The target is a bacterial ILEI/PANDER domain-containing protein.

Target sequence: MYSGGGMDNQRGAHILVGAADHAARQRGMHIVLLTPDTGAVLRTDRFDLWESTLEAERMLQFLTRAPEGCIGLFAVCDDGAAFMPGVVEEGLMRFGLGRRTRVGREPKLLGLRFSFAAIGVKGAPPDSALQAWSPDRFKGHRGHPVLCAVYNAGGPS

Starting binder: QKIYRVKELKAEKDKDDPTTLDITIKAILSEDSSIEFQFAKAGGPVEIYTLDIDDEDATTDGDNNFSIILKFKNLEPGIYLYLATVVDN

Every structure and every effect on binding described here is a computed prediction, not a measurement.

How does Y82A/L83W/D88E alter the interaction between binder and target? The predicted interaction is greatly diminished, and the starting design remains the baseline. There, binder Tyr82 pairs its backbone with target Ala149 and rests against Val150, while binder Leu83 nestles among target Leu130, Gln131, Ala132 and Cys148. Binder Asp88 is peripheral. The mutant cannot be placed reliably on the target, perhaps because tryptophan overfills the leucine's site while alanine gives up a useful ring.

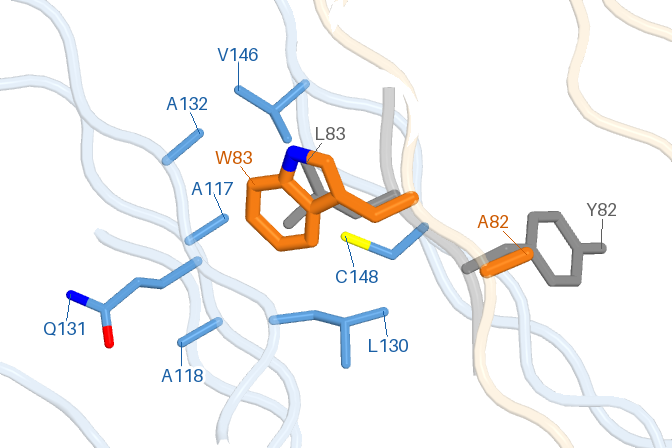
L83W and Y82A, with old side chains in gray, new ones in orange, and target residues including Leu130, Ala132 and Cys148 in blue. Throughout, dashed lines are the polar contacts of just the one model drawn; only those that persist from model to model count as bonds in the text.

Does F39Q/Y82F/T85R render the binder less effective? No, it is predicted to be more effective, and this mutant becomes the baseline. Binder Thr85 touched only target Ala132, whereas the longer arginine also reaches Val146 and hydrogen-bonds to the backbone of Trp133. Binder Phe82 keeps the pairing with target Ala149, and binder position 39 stays marginal. Arginine's reach is a plausible reason, though the three mutations are not separated.

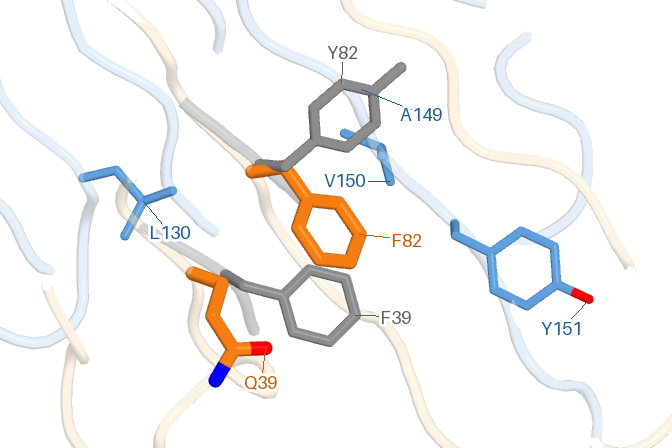
Y82F and F39Q with target Leu130, Ala149, Val150 and Tyr151.

Is the E76R/F82L/L83E mutant a poorer binder than the baseline? Yes, a far poorer one in prediction, with no dependable bound arrangement. Binder Glu76 only grazed the target, but Phe82 lay on target Ala149, and binder Leu83 filled a largely nonpolar site between target Leu130 and Val146. Burying a charged glutamate there would probably be costly.

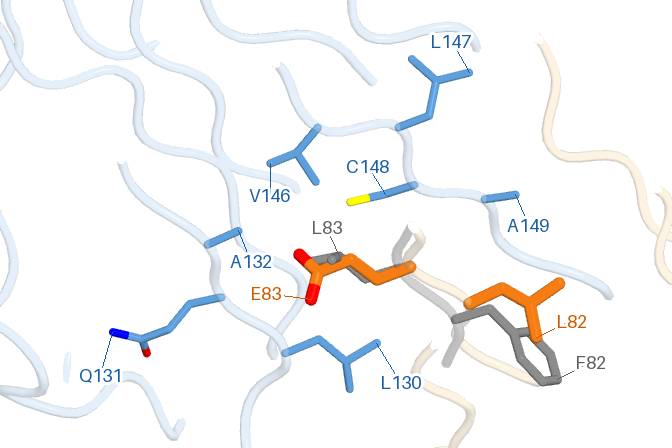
L83E and F82L with target Leu130, Ala132, Val146 and Ala149.

What does Q38T/V46P/L81F do to the interaction? It diminishes the modelled interaction. Binder Gln38 hydrogen-bonded to the backbone of target Gln131, which the shorter threonine fails to do. Binder Pro46 gives up most of valine's contact with target Ser128 and Leu130. Binder Phe81 keeps target Ile119 but trades Leu130 and Val150 for Ile71, Val121 and Ala149. A looser hold around Leu130 may outweigh those gains.

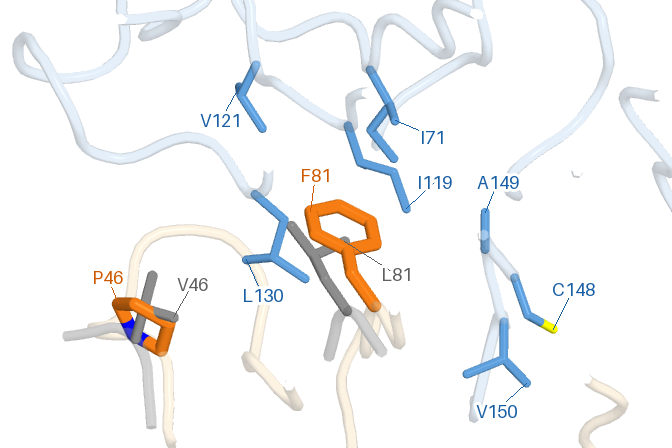
L81F and V46P with target Ile71, Ile119, Val121 and Leu130.

Does K7P/A42D make the binder less effective? Yes, it is expected to bind less well. Binder Lys7 skimmed target Leu147, and the proline settles against Val146 instead, while binder Asp42 loses alanine's faint touch on target Val121. The whole binder shifts, parting its Val6 from target Leu147 and its Leu21 and Leu75 from target Tyr151. Proline lacks a backbone NH and may distort the binder's first strand at this spot.

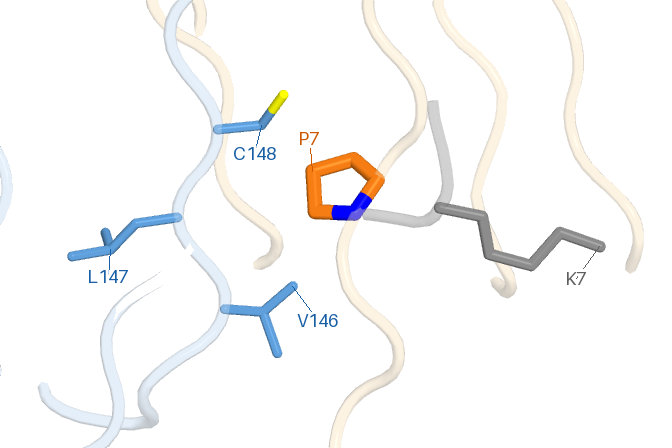
K7P with target Val146, Leu147 and Cys148.

Is the I3L/A11P mutant a poorer binder than the baseline? No, it is computed to be a better one, and both mutations are carried forward. Binder position 3 has no lasting target contact before or after. Binder Ala11 touched target Tyr151, and the proline ring spans both Tyr151 and Ala149. That extra nonpolar contact is the likelier explanation, suggesting that proline's effect in a strand depends on where it sits.

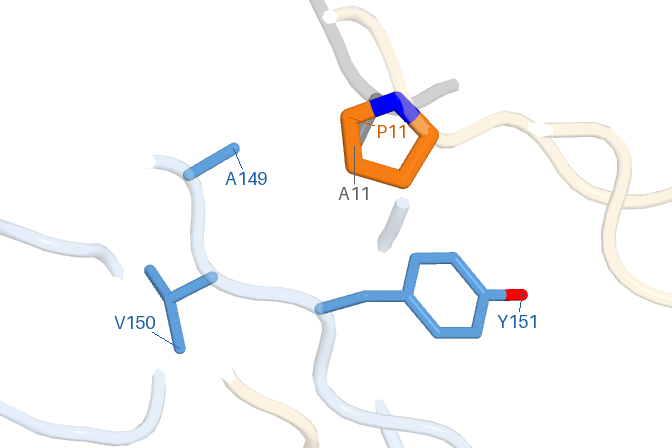
A11P with target Ala149, Val150 and Tyr151.

How does L21K/L75R/R85D change the interaction? The predicted interaction falls sharply. Binder Lys21 stays on target Tyr151 and adds a hydrogen bond, but binder Arg75 abandons leucine's contacts with target Tyr151 and Ala153. Binder Asp85 bonds to target His144 while losing Ala132 and the Trp133 backbone. The new polar contacts apparently cannot repay what is lost.

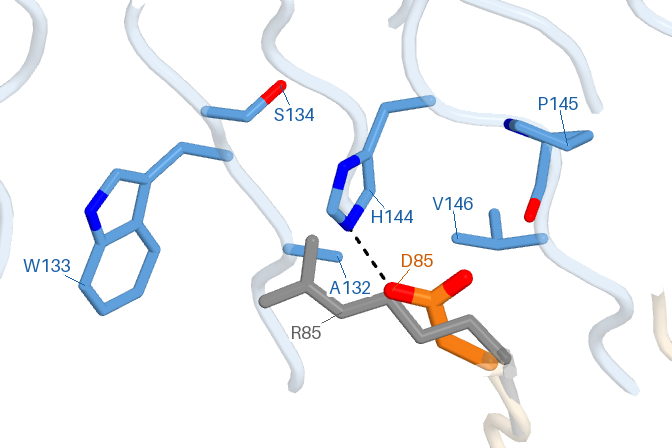
R85D with target Ala132, Trp133, His144 and Val146.

Does V46L/F82W/R85Y leave the binder less effective? Yes, less effective by prediction. Binder Trp82 spreads beyond target Ala149 onto Val150 and Tyr151, yet binder Leu46 loses target Ser128. Binder Tyr85 still lies against target Ala132 and Val146 but lacks arginine's bond to Trp133. A larger ring at one position seems not to offset losses at the others.

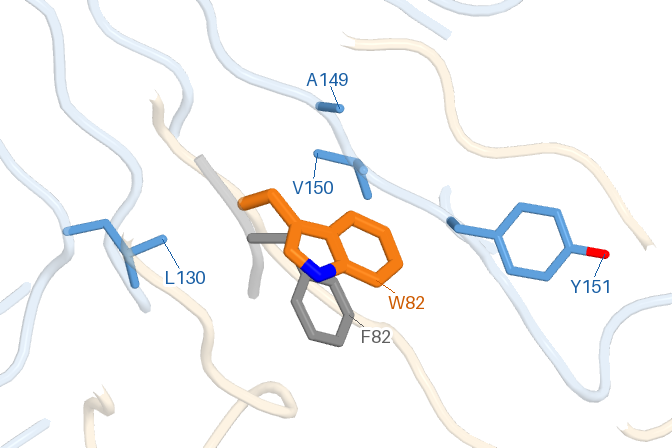
F82W with target Leu130, Ala149, Val150 and Tyr151.

Is the V6I/L75F mutant a poorer binder than the baseline? Yes, it is modelled as much poorer. Binder residue 6 moves from target Leu147 to Val146, and binder residue 75 from target Tyr151 and Ala153 to Val150 and Asn152. Binder Tyr80 also loses its backbone hydrogen bond with target Tyr151. Both mutations look conservative, but their added bulk may pry at the pairing between binder and target strands.

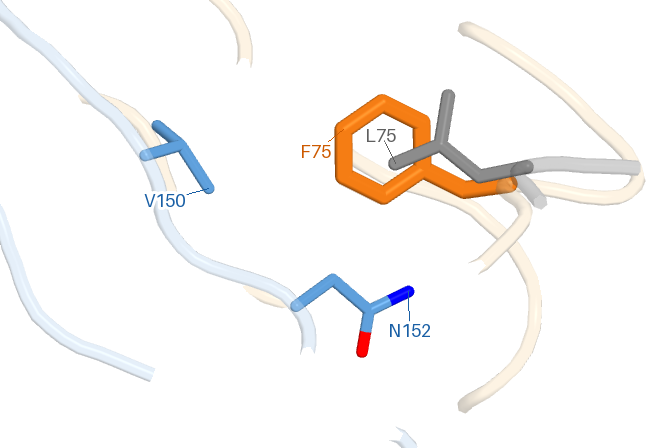
L75F with target Val150 and Asn152, the old binder overlaid on the new pose.

How does L21V/E56K/N64H affect the interaction? The computed interaction is enhanced, making this the new baseline. Binder Val21 touches target Tyr151 as leucine did, and binder Lys13 now joins it on that ring, possibly because valine leaves more room. Binder positions 56 and 64 make no persistent target contact in either form, so the contacts cannot explain any part they play.

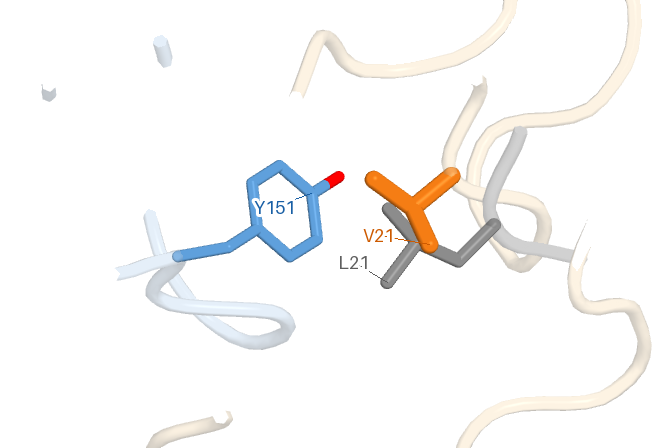
L21V with target Tyr151.

Does K13R/P18G/L81Q render the binder less effective? Yes, predicted binding is far weaker. Binder Arg13 keeps target Tyr151, and binder position 18 remains at the fringe. Binder Leu81 sat among target Ile119, Leu130 and Val150, and glutamine retains only the first two. A polar amide probably suits this greasy patch badly, and glycine may also loosen its loop.

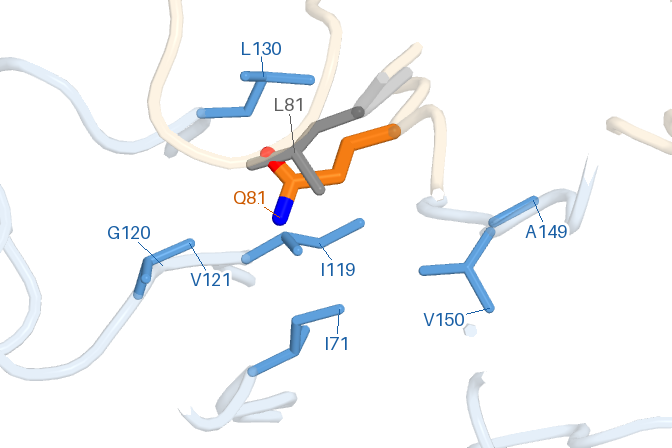
L81Q with target Ile119, Leu130 and Val150.

Is the L75A/Y80R/R85Y mutant a poorer binder than the baseline? Yes, it is expected to be far poorer. Binder Ala75 loses target Tyr151 and hardly reaches Ala153. Binder Arg80 preserves the backbone pairing but not tyrosine's contact with target Ala153, and binder Tyr85 again lacks the bond to target Trp133. Both ends of the paired strand appear to lose support.

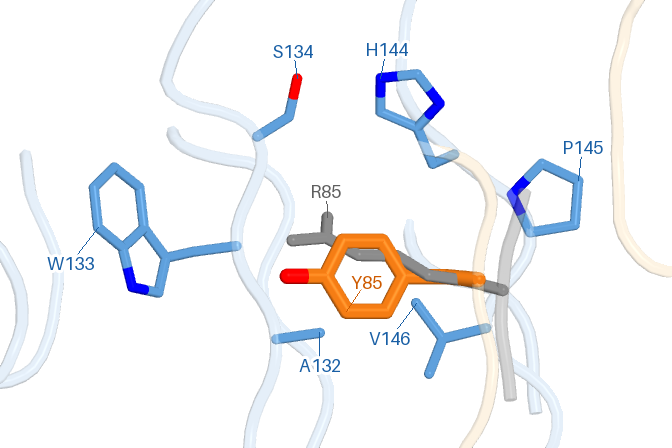
R85Y with target Ala132, Trp133 and Val146.

What happens to the interaction with P11A/Q39F/F82H? In the prediction it is greatly diminished. Two mutations restore starting residues: binder Ala11 loses proline's contact with target Ala149, while binder position 39 stays marginal. Binder His82 keeps its pairing with target Ala149, adds another hydrogen bond there and touches Tyr151. The contacts do not explain so large a drop, though histidine may be costlier than phenylalanine to withdraw from water.

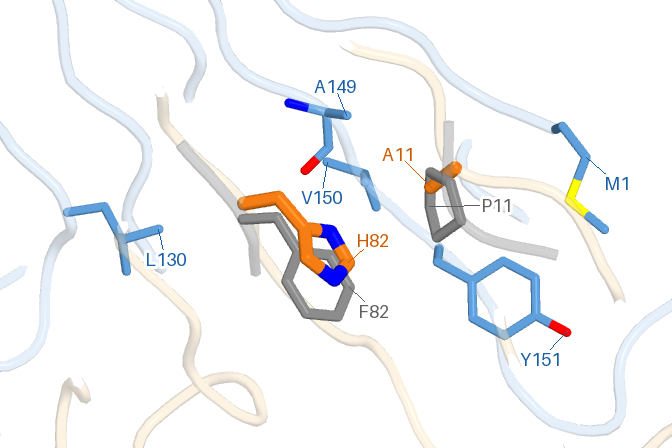
F82H and P11A with target Ala149, Val150 and Tyr151.

Does P77E/L81K make the binder less effective? Yes, modelled binding is weaker. Binder position 77 only brushes the target either way. Binder Lys81 lies along target Ile119 and Leu130 and hydrogen-bonds to the Ser128 backbone, but loses Val150. Binder Phe82 also stops resting on target Ala149. Lysine's hydrocarbon stem seems only a partial substitute for leucine.

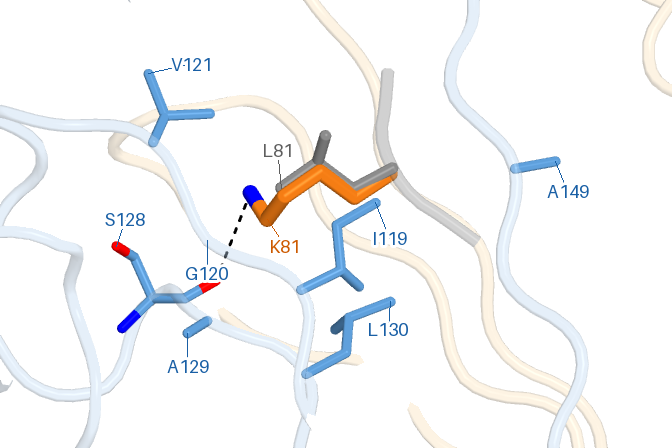
L81K with target Ile119, Ser128 and Leu130.

Is the L9Y/L83Y mutant a poorer binder than the baseline? Yes, by a wide predicted margin. Binder Tyr9 keeps leucine's contacts with target Leu147, Cys148 and Ala149. Binder Tyr83, however, loses target Leu130 and Gln131, and the hydrogen bond from binder Gln38 disappears. As with tryptophan earlier, an aromatic ring may be too large for this site.

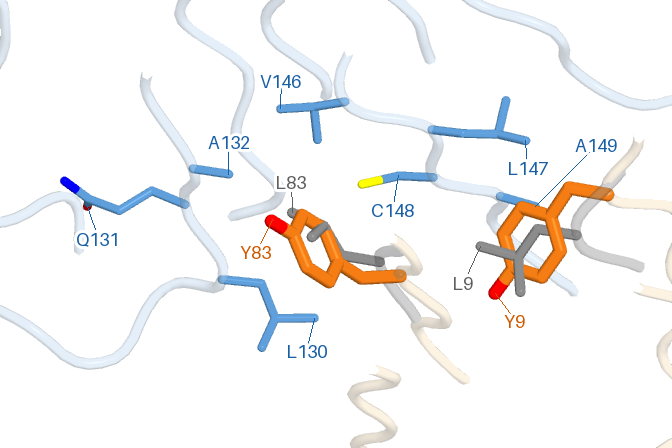
L83Y and L9Y with target Leu130 to Ala132 and Val146 to Ala149.

How does L9F/K13N/A84W alter the interaction? The computed interaction is much diminished. Binder Phe9 retains only target Ala149, while binder Trp84, keeping alanine's backbone pairing, takes over target Leu147 and Cys148. Binder Asn13 hydrogen-bonds to target Tyr151 instead of lying against it, and binder Pro11 and Leu75 lose contacts too. The two large rings may crowd a face that smaller residues fitted well.

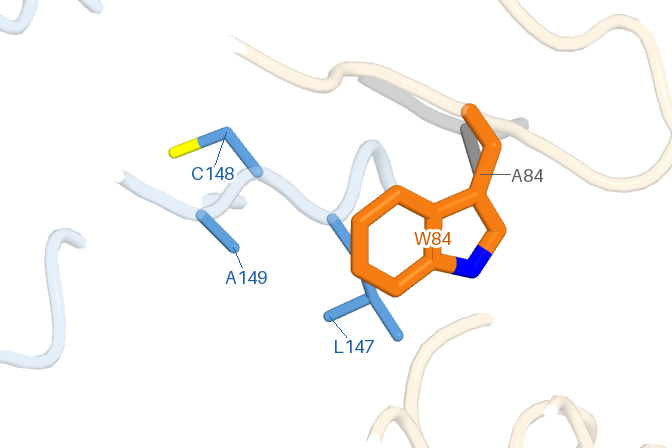
A84W with target Leu147, Cys148 and Ala149.

Does L9I/Q38T/R85T leave the binder less effective? Yes, it is predicted to be far less effective. Binder Ile9 keeps leucine's partners, but binder Thr38 and Thr85 lose the hydrogen bonds to the backbones of target Gln131 and Trp133, and Thr85 scarcely meets the target at all. Threonine can form hydrogen bonds, but here it is probably too short to reach.

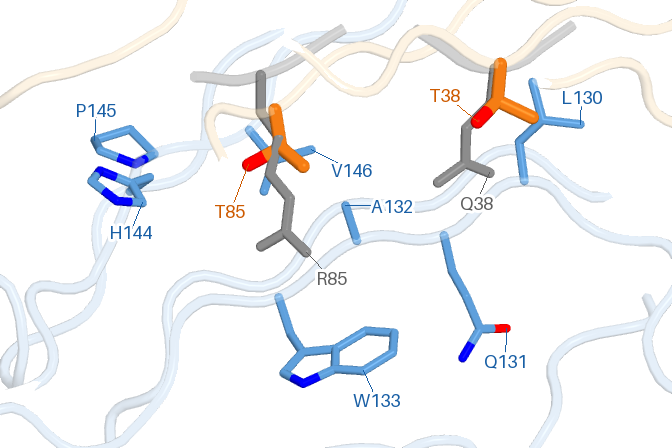
R85T and Q38T with target Gln131, Ala132, Trp133 and Val146.

The best design overall is therefore I3L/A11P/L21V/F39Q/E56K/N64H/Y82F/T85R, which has a confidently modelled interface and is predicted to bind far better than the start.

Final binder: QKLYRVKELKPEKDKDDPTTVDITIKAILSEDSSIEFQQAKAGGPVEIYTLDIDDKDATTDGDHNFSIILKFKNLEPGIYLFLARVVDN

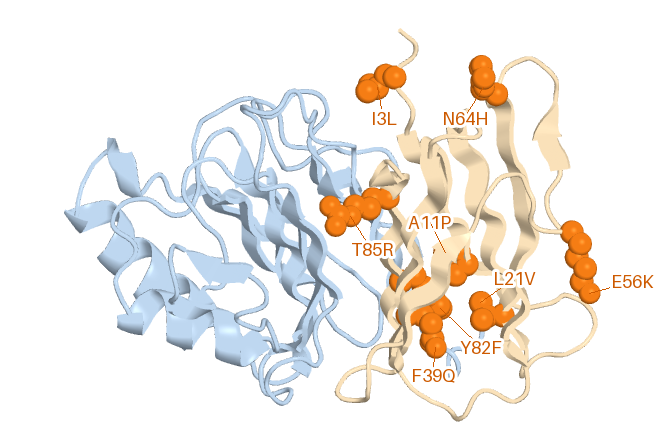
The final complex, with the target in pale blue, the binder in pale orange and side chains that differ from the start as orange spheres.

So what does this target want from a binder? The predictions favor a strand laid alongside its own, with the backbones of binder residues 78, 80, 82 and 84 bonded to target Ala153, Tyr151, Ala149 and Leu147. On one face, they favor leucines at binder positions 81 and 83 against the nonpolar patch around target Leu130, supported by binder Val46. Long polar side chains, binder Gln38 and Arg85, reach the target backbone beside that patch.

On the other face, they favor binder Tyr80, Phe82 and a small Ala84, with compact nonpolar Val6, Leu9, Pro11, Val21 and Leu75 covering the target from Leu147 to Ala153. Because the mutations come in groups, each individual preference is an inference. Taken together, the predictions argue against polar or aromatic replacements for binder Leu81 and Leu83, shorter side chains at 38 and 85, and added bulk that gains new contacts while displacing established ones.